# Tuning a minibinder against ribosomal protein bS16

The target is the bacterial small ribosomal subunit protein bS16.

Target sequence: MTVAIRLTRVGSHKKPVYRIVAASKEKAVQKKFIEILGVYNPCSSTNQFTINKDKFDKWISLGAKPSDTVMSLVKKQGK

Starting minibinder: MSLRERLIKAMDYIAENFDEDEMEDMIKYLILAGMELKPGEPPDEEFIRRIEKLIKLVEEKPSEEAKKLVEILRELLEFVRSQ

In silico complex, binder last:
């Protein structure tokens, strides 16, 4: 089973919210996820992005493949 | 319409008209640009460069959805430049 770390959109029209999730690539068509790792809220003026670093690092150590977008977000928060 | 509202409009358009894989590749530029915005300050050159990179990515697509997205993004840049 190949696990990806990617964004999935939730929220409503004009109020998007994105979750950072660990998800199986085999079940991507079903849009199932294994675990929520964080949130990106573009509608917020502060604290737009949060991620649980322990969970993120756990999935990386297990071989999960983060998308370019997730990597960019994690790098920007780390500064 | 504010700059942040214009960013969200572009994000909504992408989510409504492109599949999830295409959306994630495109949305990166808008996310990073939006995270660099500070209340009360004009956007910097990096903001403009991120929007321009997204326009270049989208212009390569032959669809009508892509043409409309480029229009939305150019209107956003014109708003920035008019400040």
């Amino acid at each position: 089973m190949t696990v990806a770390i990617r964004l999935t959109r939730v929220g409503s029209h004009k109020k998007p919210v994105y979750r950072i999730v660990a998800a199986s690539k085999e079940k991507a068509v079903q849009k199932k996820f294994i675990e929520i790792l964080g949130v990106y809220n573009p509608c917020s003026s502060t604290n737009q992005f949060t991620i649980n670093k322990d969970k993120f690092d756990k999935w990386i150590s297990l071989g999960a493949k983060p998308s370019d977008t997730v990597m960019s977000l994690v790098k920007k928060q780390g500064k | 319409m504010s700059l942040r509202e214009r960013l969200i409009k572009a994000m909504d358009y992408i989510a409504e008209n492109f599949d999830e894989d295409e959306m994630e590749d495109m949305i990166k530029y808008l996310i990073l640009a939006g995270m660099e915005l500070k209340p009360g300050e004009p956007p910097d050159e990096e903001f403009i460069r991120r929007i321009e990179k997204l326009i270049k990515l989208v212009e390569e697509k032959p669809s009508e959805e892509a043409k409309k997205l480029v229009e939305i993004l150019r209107e956003l840049l014109e708003f920035v430049r008019s400040q």

Every structure here, and every verdict on whether binding improves, declines or holds, is computed rather than measured.

## Side chains along helices 1 and 2

The first mutant is D12Q+E20D. On binder helix 1, Asp12 forms a salt bridge with target Arg9, rests against His13 and hydrogen-bonds to the Lys14 backbone. On helix 2, Glu20 hydrogen-bonds to target Thr8. The mutant is predicted to bind more weakly than the starting design. No reliable bound structure emerges, so either the lost charge or the shorter reach could be responsible.

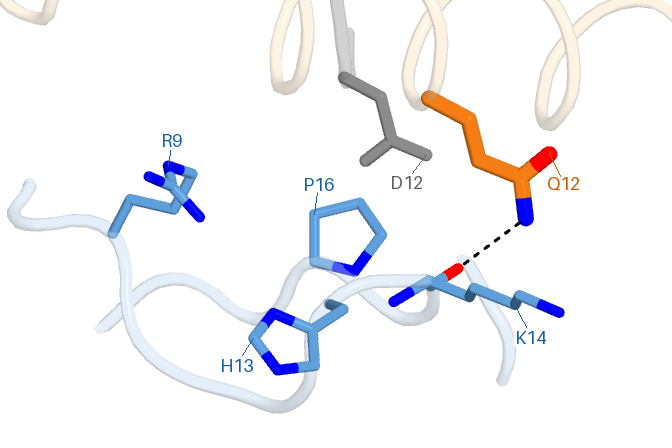
D12Q, with the old side chain in gray, the new one in orange, and target Arg9, His13, Lys14 and Pro16 in blue. Each close-up shows one of several predicted models, with close polar atoms joined by dashes; the description keeps to bonds found in a majority of the models.

R4L+M35D replaces binder Arg4, which hydrogen-bonds to the backbone of target Pro42, and binder Met35, which lies against target Tyr40, Leu73 and Lys76. Predicted affinity falls sharply, and the binder's placement becomes uncertain. A carboxylate probably suits this largely nonpolar patch poorly, although R4L may contribute.

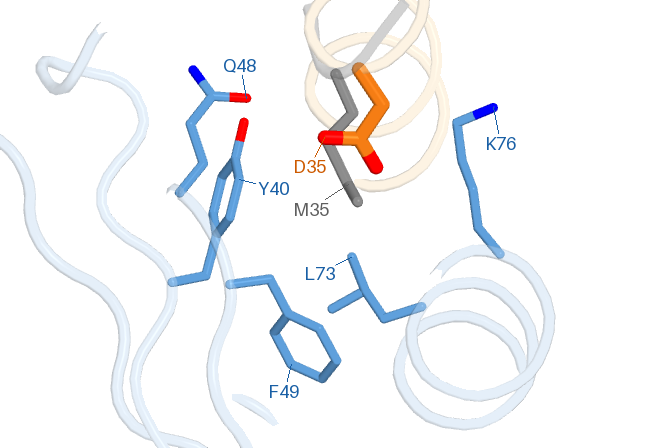
M35D, laid onto the earlier design's pose, with target Tyr40, Leu73 and Lys76.

E24Q neutralizes binder Glu24, which touches target Arg6, Leu7 and Thr69. It also forms a salt bridge with Arg6 and hydrogen-bonds to Ser67, the Leu7 backbone and, through its own backbone, Thr69. Predicted binding is weaker. Glutamine keeps the hydrogen bonds but loses the salt bridge and some packing, suggesting that those bonds alone are not enough.

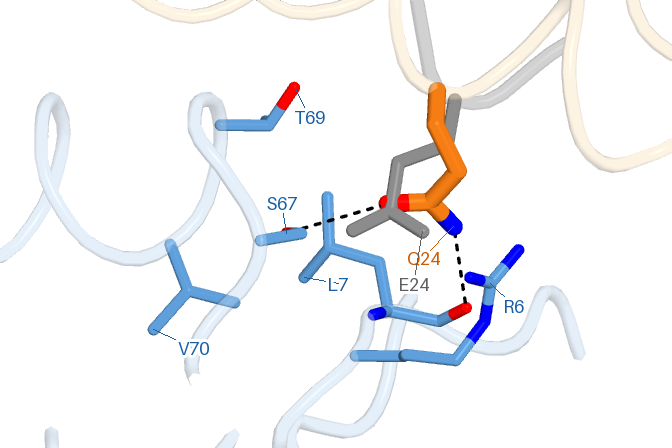
E24Q with target Arg6, Leu7, Ser67 and Thr69.

In E16D+I27M, the binder residues replaced are Glu16, hydrogen-bonded to target His13, and Ile27, resting on target Tyr18. This is a far poorer predicted binder, with no dependable model of the complex. Aspartate may be too short to reach His13, but the two effects cannot be separated.

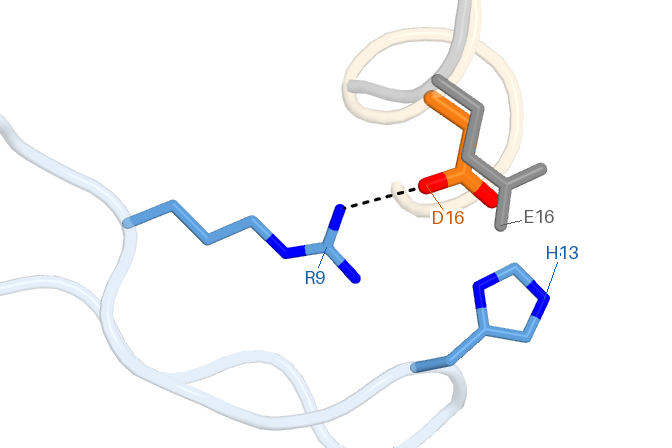
E16D with target Arg9 and His13.

M35A trims the binder methionine that covers target Tyr40, Leu73 and Lys76. The mutant is predicted to bind much worse and cannot be placed reliably. Since alanine adds no charge, the likely cause is lost nonpolar bulk.

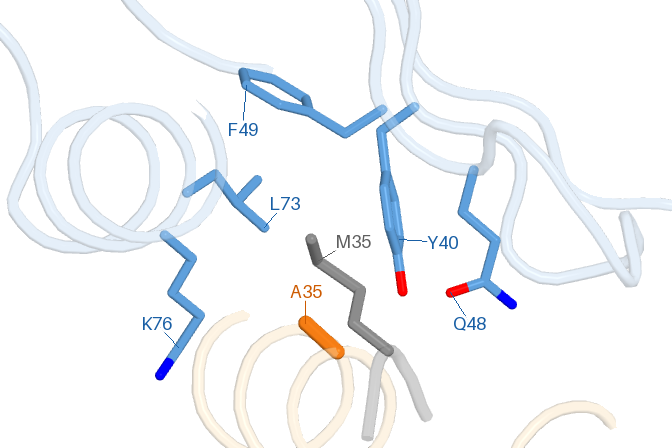
M35A with target Tyr40, Leu73 and Lys76.

L7M alters the binder's own Leu7, a helix 1 residue with no lasting target contact. Predicted affinity rises, and L7M is carried forward. Methionine makes no lasting contact either. Elsewhere, binder Arg4 gains a hydrogen bond to the target Cys43 backbone, while binder Ile8 and Met35 lose touch with target Cys43 and Tyr40, respectively. The benefit may be indirect, as these contacts do not clearly explain it.

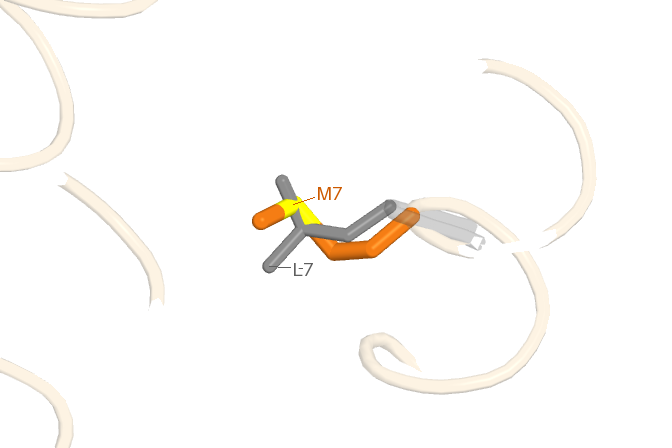
L7M, with no target residue close enough to be drawn.

## Around target Arg6, Arg9, Pro16 and Lys76

E24L puts a nonpolar side chain where binder Glu24 engages target Arg6, Leu7, Ser67 and Thr69. It is predicted to bind worse than the best design so far. Leucine touches only target Leu7, and the salt bridge from binder Asp21 to target Arg6 also disappears. The site appears to prefer a side chain that can accept hydrogen bonds.

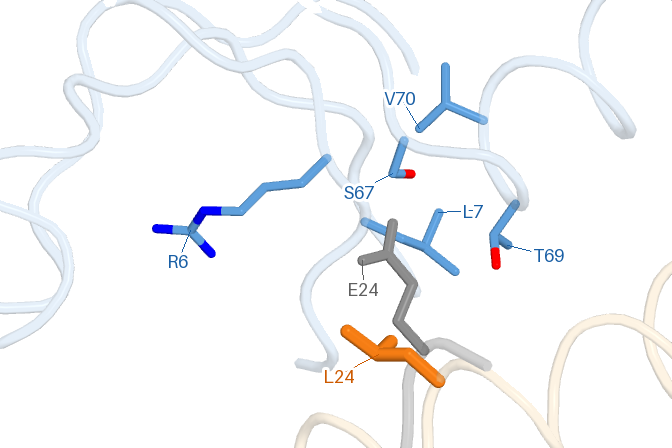
E24L with target Arg6, Leu7, Ser67 and Thr69.

A15Y enlarges a helix 1 alanine that touches target Arg9. The mutant is predicted to bind more tightly, so A15Y joins L7M. Tyrosine still lies against Arg9, and binder Met11 gains contact with target Pro16. An aromatic ring plausibly offers the arginine a broader surface than a methyl group does.

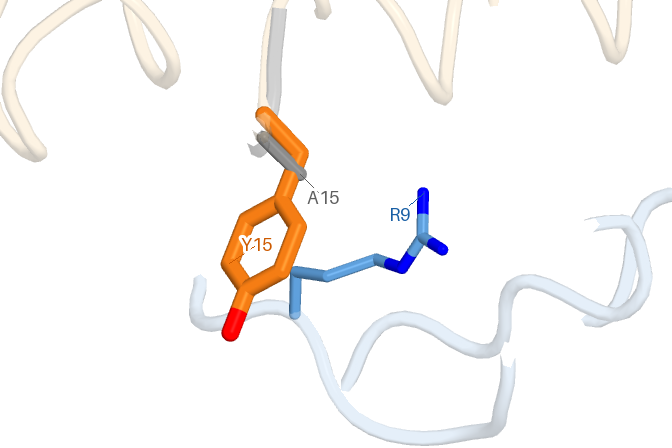
A15Y with target Arg9.

D25S+R50Y changes binder Asp25, which only grazes target Thr69, and Arg50 on binder helix 3, whose positive charge sits near target Lys76. Predicted binding is stronger, and both substitutions are kept. Ser25 and Tyr50 just brush those same neighbors. Relief of repulsion with Lys76 is a reasonable explanation, though neither substitution is tested alone.

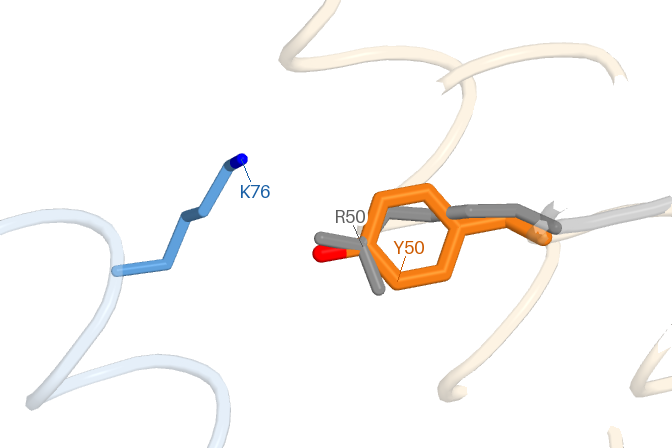
R50Y with target Lys76.

I8L reshapes binder Ile8, which nestles against target Lys14 and Pro16. Predicted affinity falls. Leucine keeps Pro16 but trades Lys14 for Cys43, and binder Met11 loses its own Pro16 contact. With size unchanged, the position of the branch seems to matter.

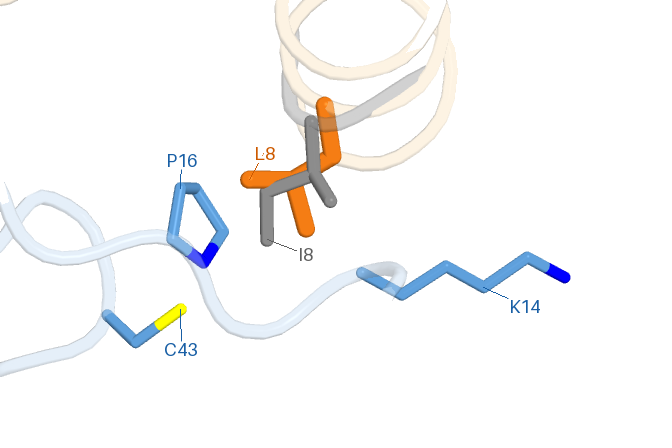
I8L with target Lys14, Pro16 and Cys43.

E24D shortens the binder glutamate that spans target Arg6, Leu7, Ser67 and Thr69. The mutant is predicted to bind far more weakly. Aspartate hydrogen-bonds to Ser67 and Thr69 but loses Arg6 and Leu7. Farther along helix 2, Ile31, Leu32 and Met35 lose contact with target Tyr18, Leu73 and Phe49, respectively. The shorter acid may pull the helix out of position, which could explain why it fares worse than the neutral replacements.

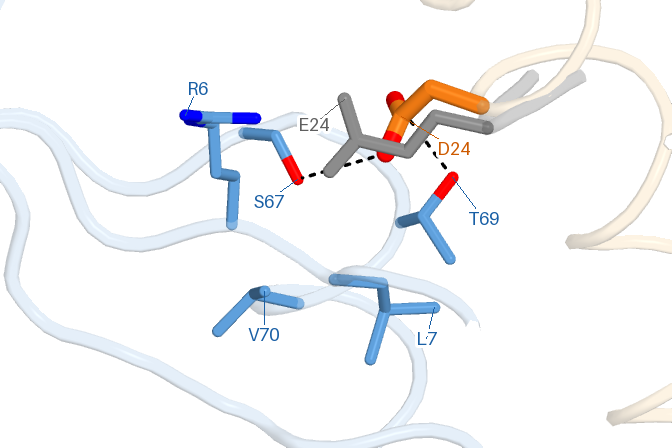
E24D with target Arg6, Leu7, Ser67 and Thr69.

## Around target Tyr18, Tyr40 and Thr69

E24D+I27M combines that shortening near target Arg6 with replacement of binder Ile27, which sits on target Tyr18. Predicted binding is about unchanged, and the best design so far stays. Met27 touches both Tyr18 and Leu7 of the target, Asp24 bonds to that leucine's backbone, and binder Glu20 picks up a salt bridge with target Arg6. Comparison with E24D alone indicates that I27M compensates, perhaps by letting helix 2 settle differently.

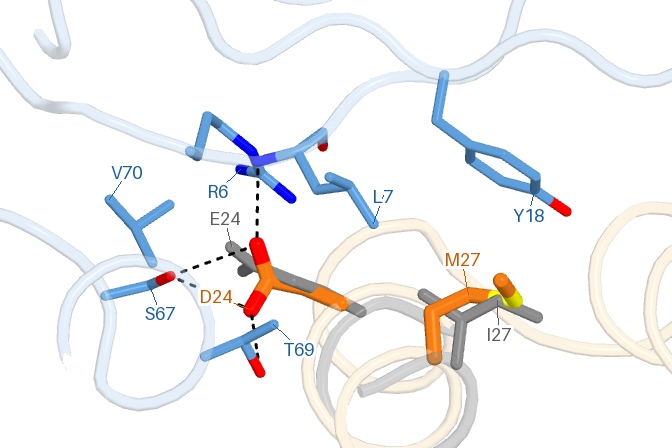
E24D+I27M with target Arg6, Leu7, Tyr18, Ser67 and Thr69.

M11S+G34V alters two binder helices. Met11 lies against target Pro16, Tyr18 and Pro42, with a backbone hydrogen bond to Arg9, while the backbone of binder Gly34 bonds to target Asn47. The result is a much poorer predicted binder. Ser11 keeps Pro42 and hydrogen-bonds to target Tyr18 and Tyr40, and Val34 meets target Tyr40 and Gln48. These contacts apparently cannot replace those lost.

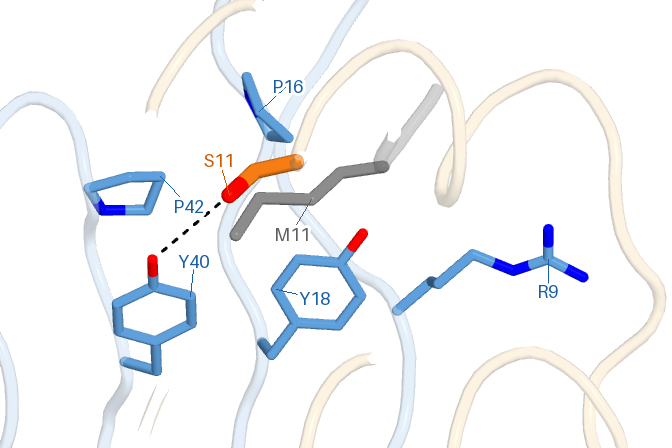
M11S with target Arg9, Pro16, Tyr18, Tyr40 and Pro42.

M11S+E24D shortens both binder Met11, on the target's Tyr18 patch, and binder Glu24, beside target Arg6. Predicted binding is far weaker, and no trustworthy arrangement of the complex is found. Both helices have probably lost an anchor.

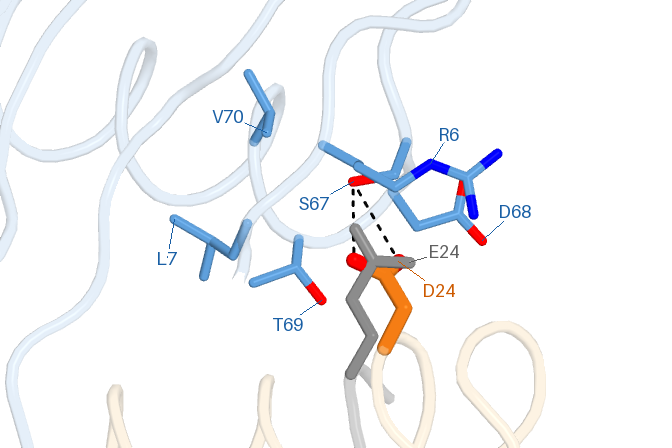
E24D with target Arg6, Leu7, Ser67, Asp68 and Thr69.

G34V alone adds a side chain to the binder glycine whose backbone bonds to target Asn47. It is predicted to bind worse. Valine loses that bond and only skims target Tyr40, suggesting that glycine allows a closer approach.

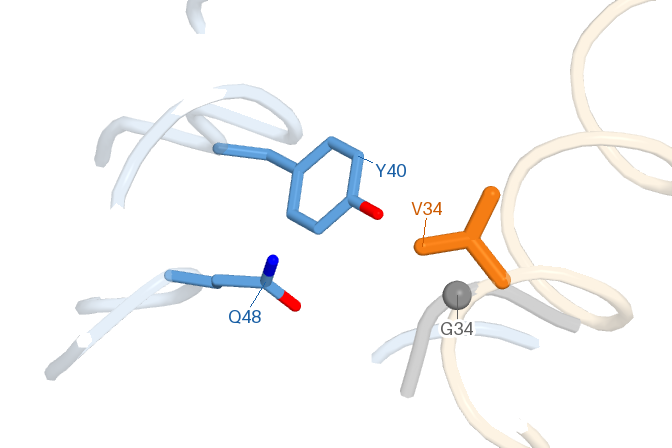
G34V with target Tyr40 and Gln48.

M11S alone removes the binder's long side chain from target Pro16, Tyr18 and Pro42. Predicted affinity falls steeply. Serine offers only a hydrogen bond to Tyr18, and binder Glu24 loses its salt bridge with target Arg6. M11S is thus sufficient for a large loss, probably because these rings need a nonpolar partner.

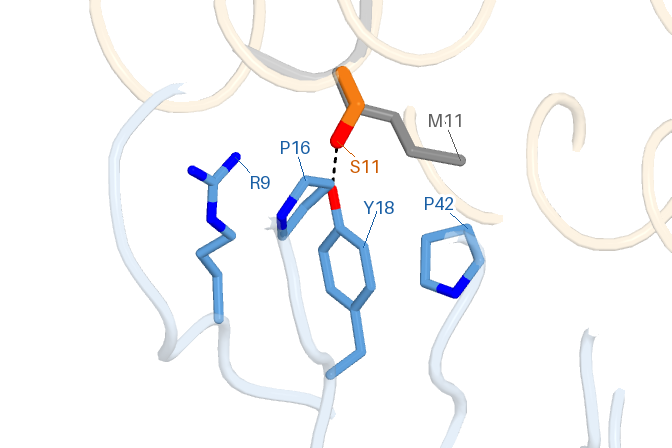
M11S with target Arg9, Pro16, Tyr18 and Pro42.

M11S+I27M changes two binder residues that both touch target Tyr18. The mutant is predicted to bind much more weakly. Ser11 hydrogen-bonds to Tyr18 and Met27 rests on it, but binder Ile8 and Asp12 lose target Lys14 and His13, respectively. Methionine at position 27 seems unable to stand in for Met11.

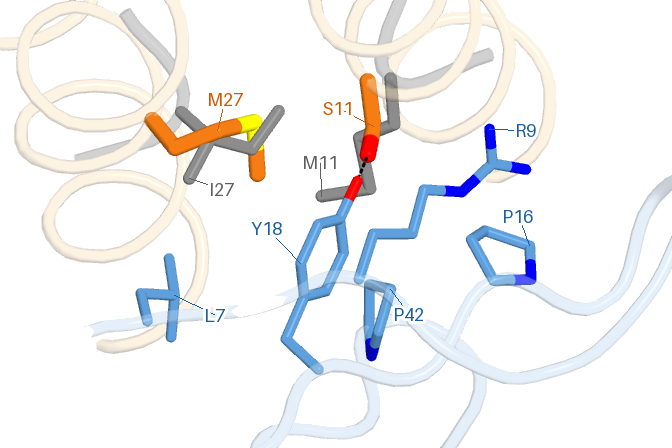
M11S+I27M with target Leu7, Pro16, Tyr18 and Pro42.

K28N replaces binder Lys28, which lies along target Thr69 and Ser72. Predicted binding is far weaker, and the bound geometry is uncertain. Asparagine may lack the length to cover this target helix, although the lost charge could also matter.

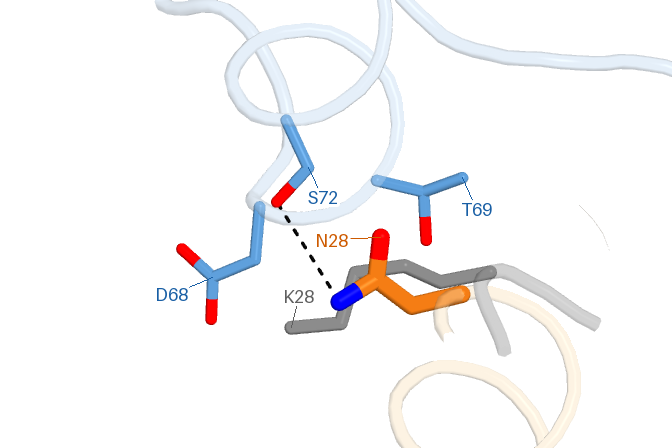
K28N with target Asp68, Thr69 and Ser72.

## The interface as a whole

The best design overall carries L7M+A15Y+D25S+R50Y. Its interface is modelled with confidence, and it is predicted to bind far more tightly than the starting design.

Final sequence: MSLRERMIKAMDYIYENFDEDEMESMIKYLILAGMELKPGEPPDEEFIRYIEKLIKLVEEKPSEEAKKLVEILRELLEFVRSQ

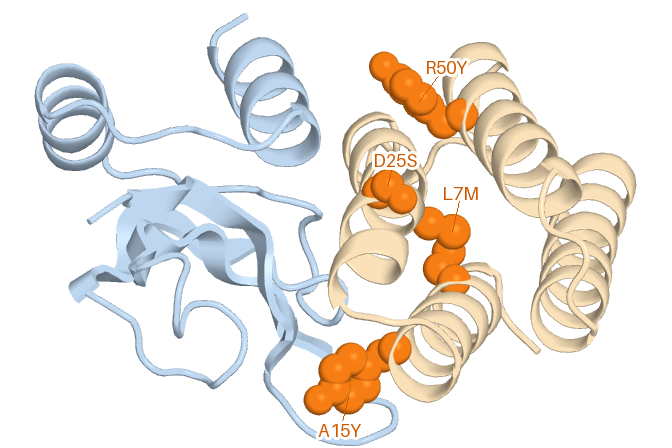
The final complex, with the target in pale blue, the binder in pale orange and the side chains that differ from the start as orange spheres.

On binder helix 1, the predictions favor a long nonpolar Met11 against target Pro16, Tyr18 and Pro42, with isoleucine rather than leucine at position 8. They also favor tyrosine at 15, against target Arg9, and methionine at 7, which has no lasting target contact. Binder Asp12 and Glu16 supply acidic partners around target Arg9 and His13, though neither is tested alone.

On helix 2, they favor Glu24, which has both the charge and the reach to link target Arg6, Leu7 and Ser67. They also favor the long Lys28 along target Thr69 and Ser72, a minimal Gly34 beside target Asn47, and a bulky nonpolar Met35 against target Phe49 and Lys76.

The predictions argue against small or polar residues at binder positions 11 and 35, asparagine at 28 and valine at 34. At position 24, both neutral replacements fare poorly, and aspartate is tolerated only alongside Met27. More tentatively, they favor keeping positive charge away from target Lys76, which pairs with binder Glu36.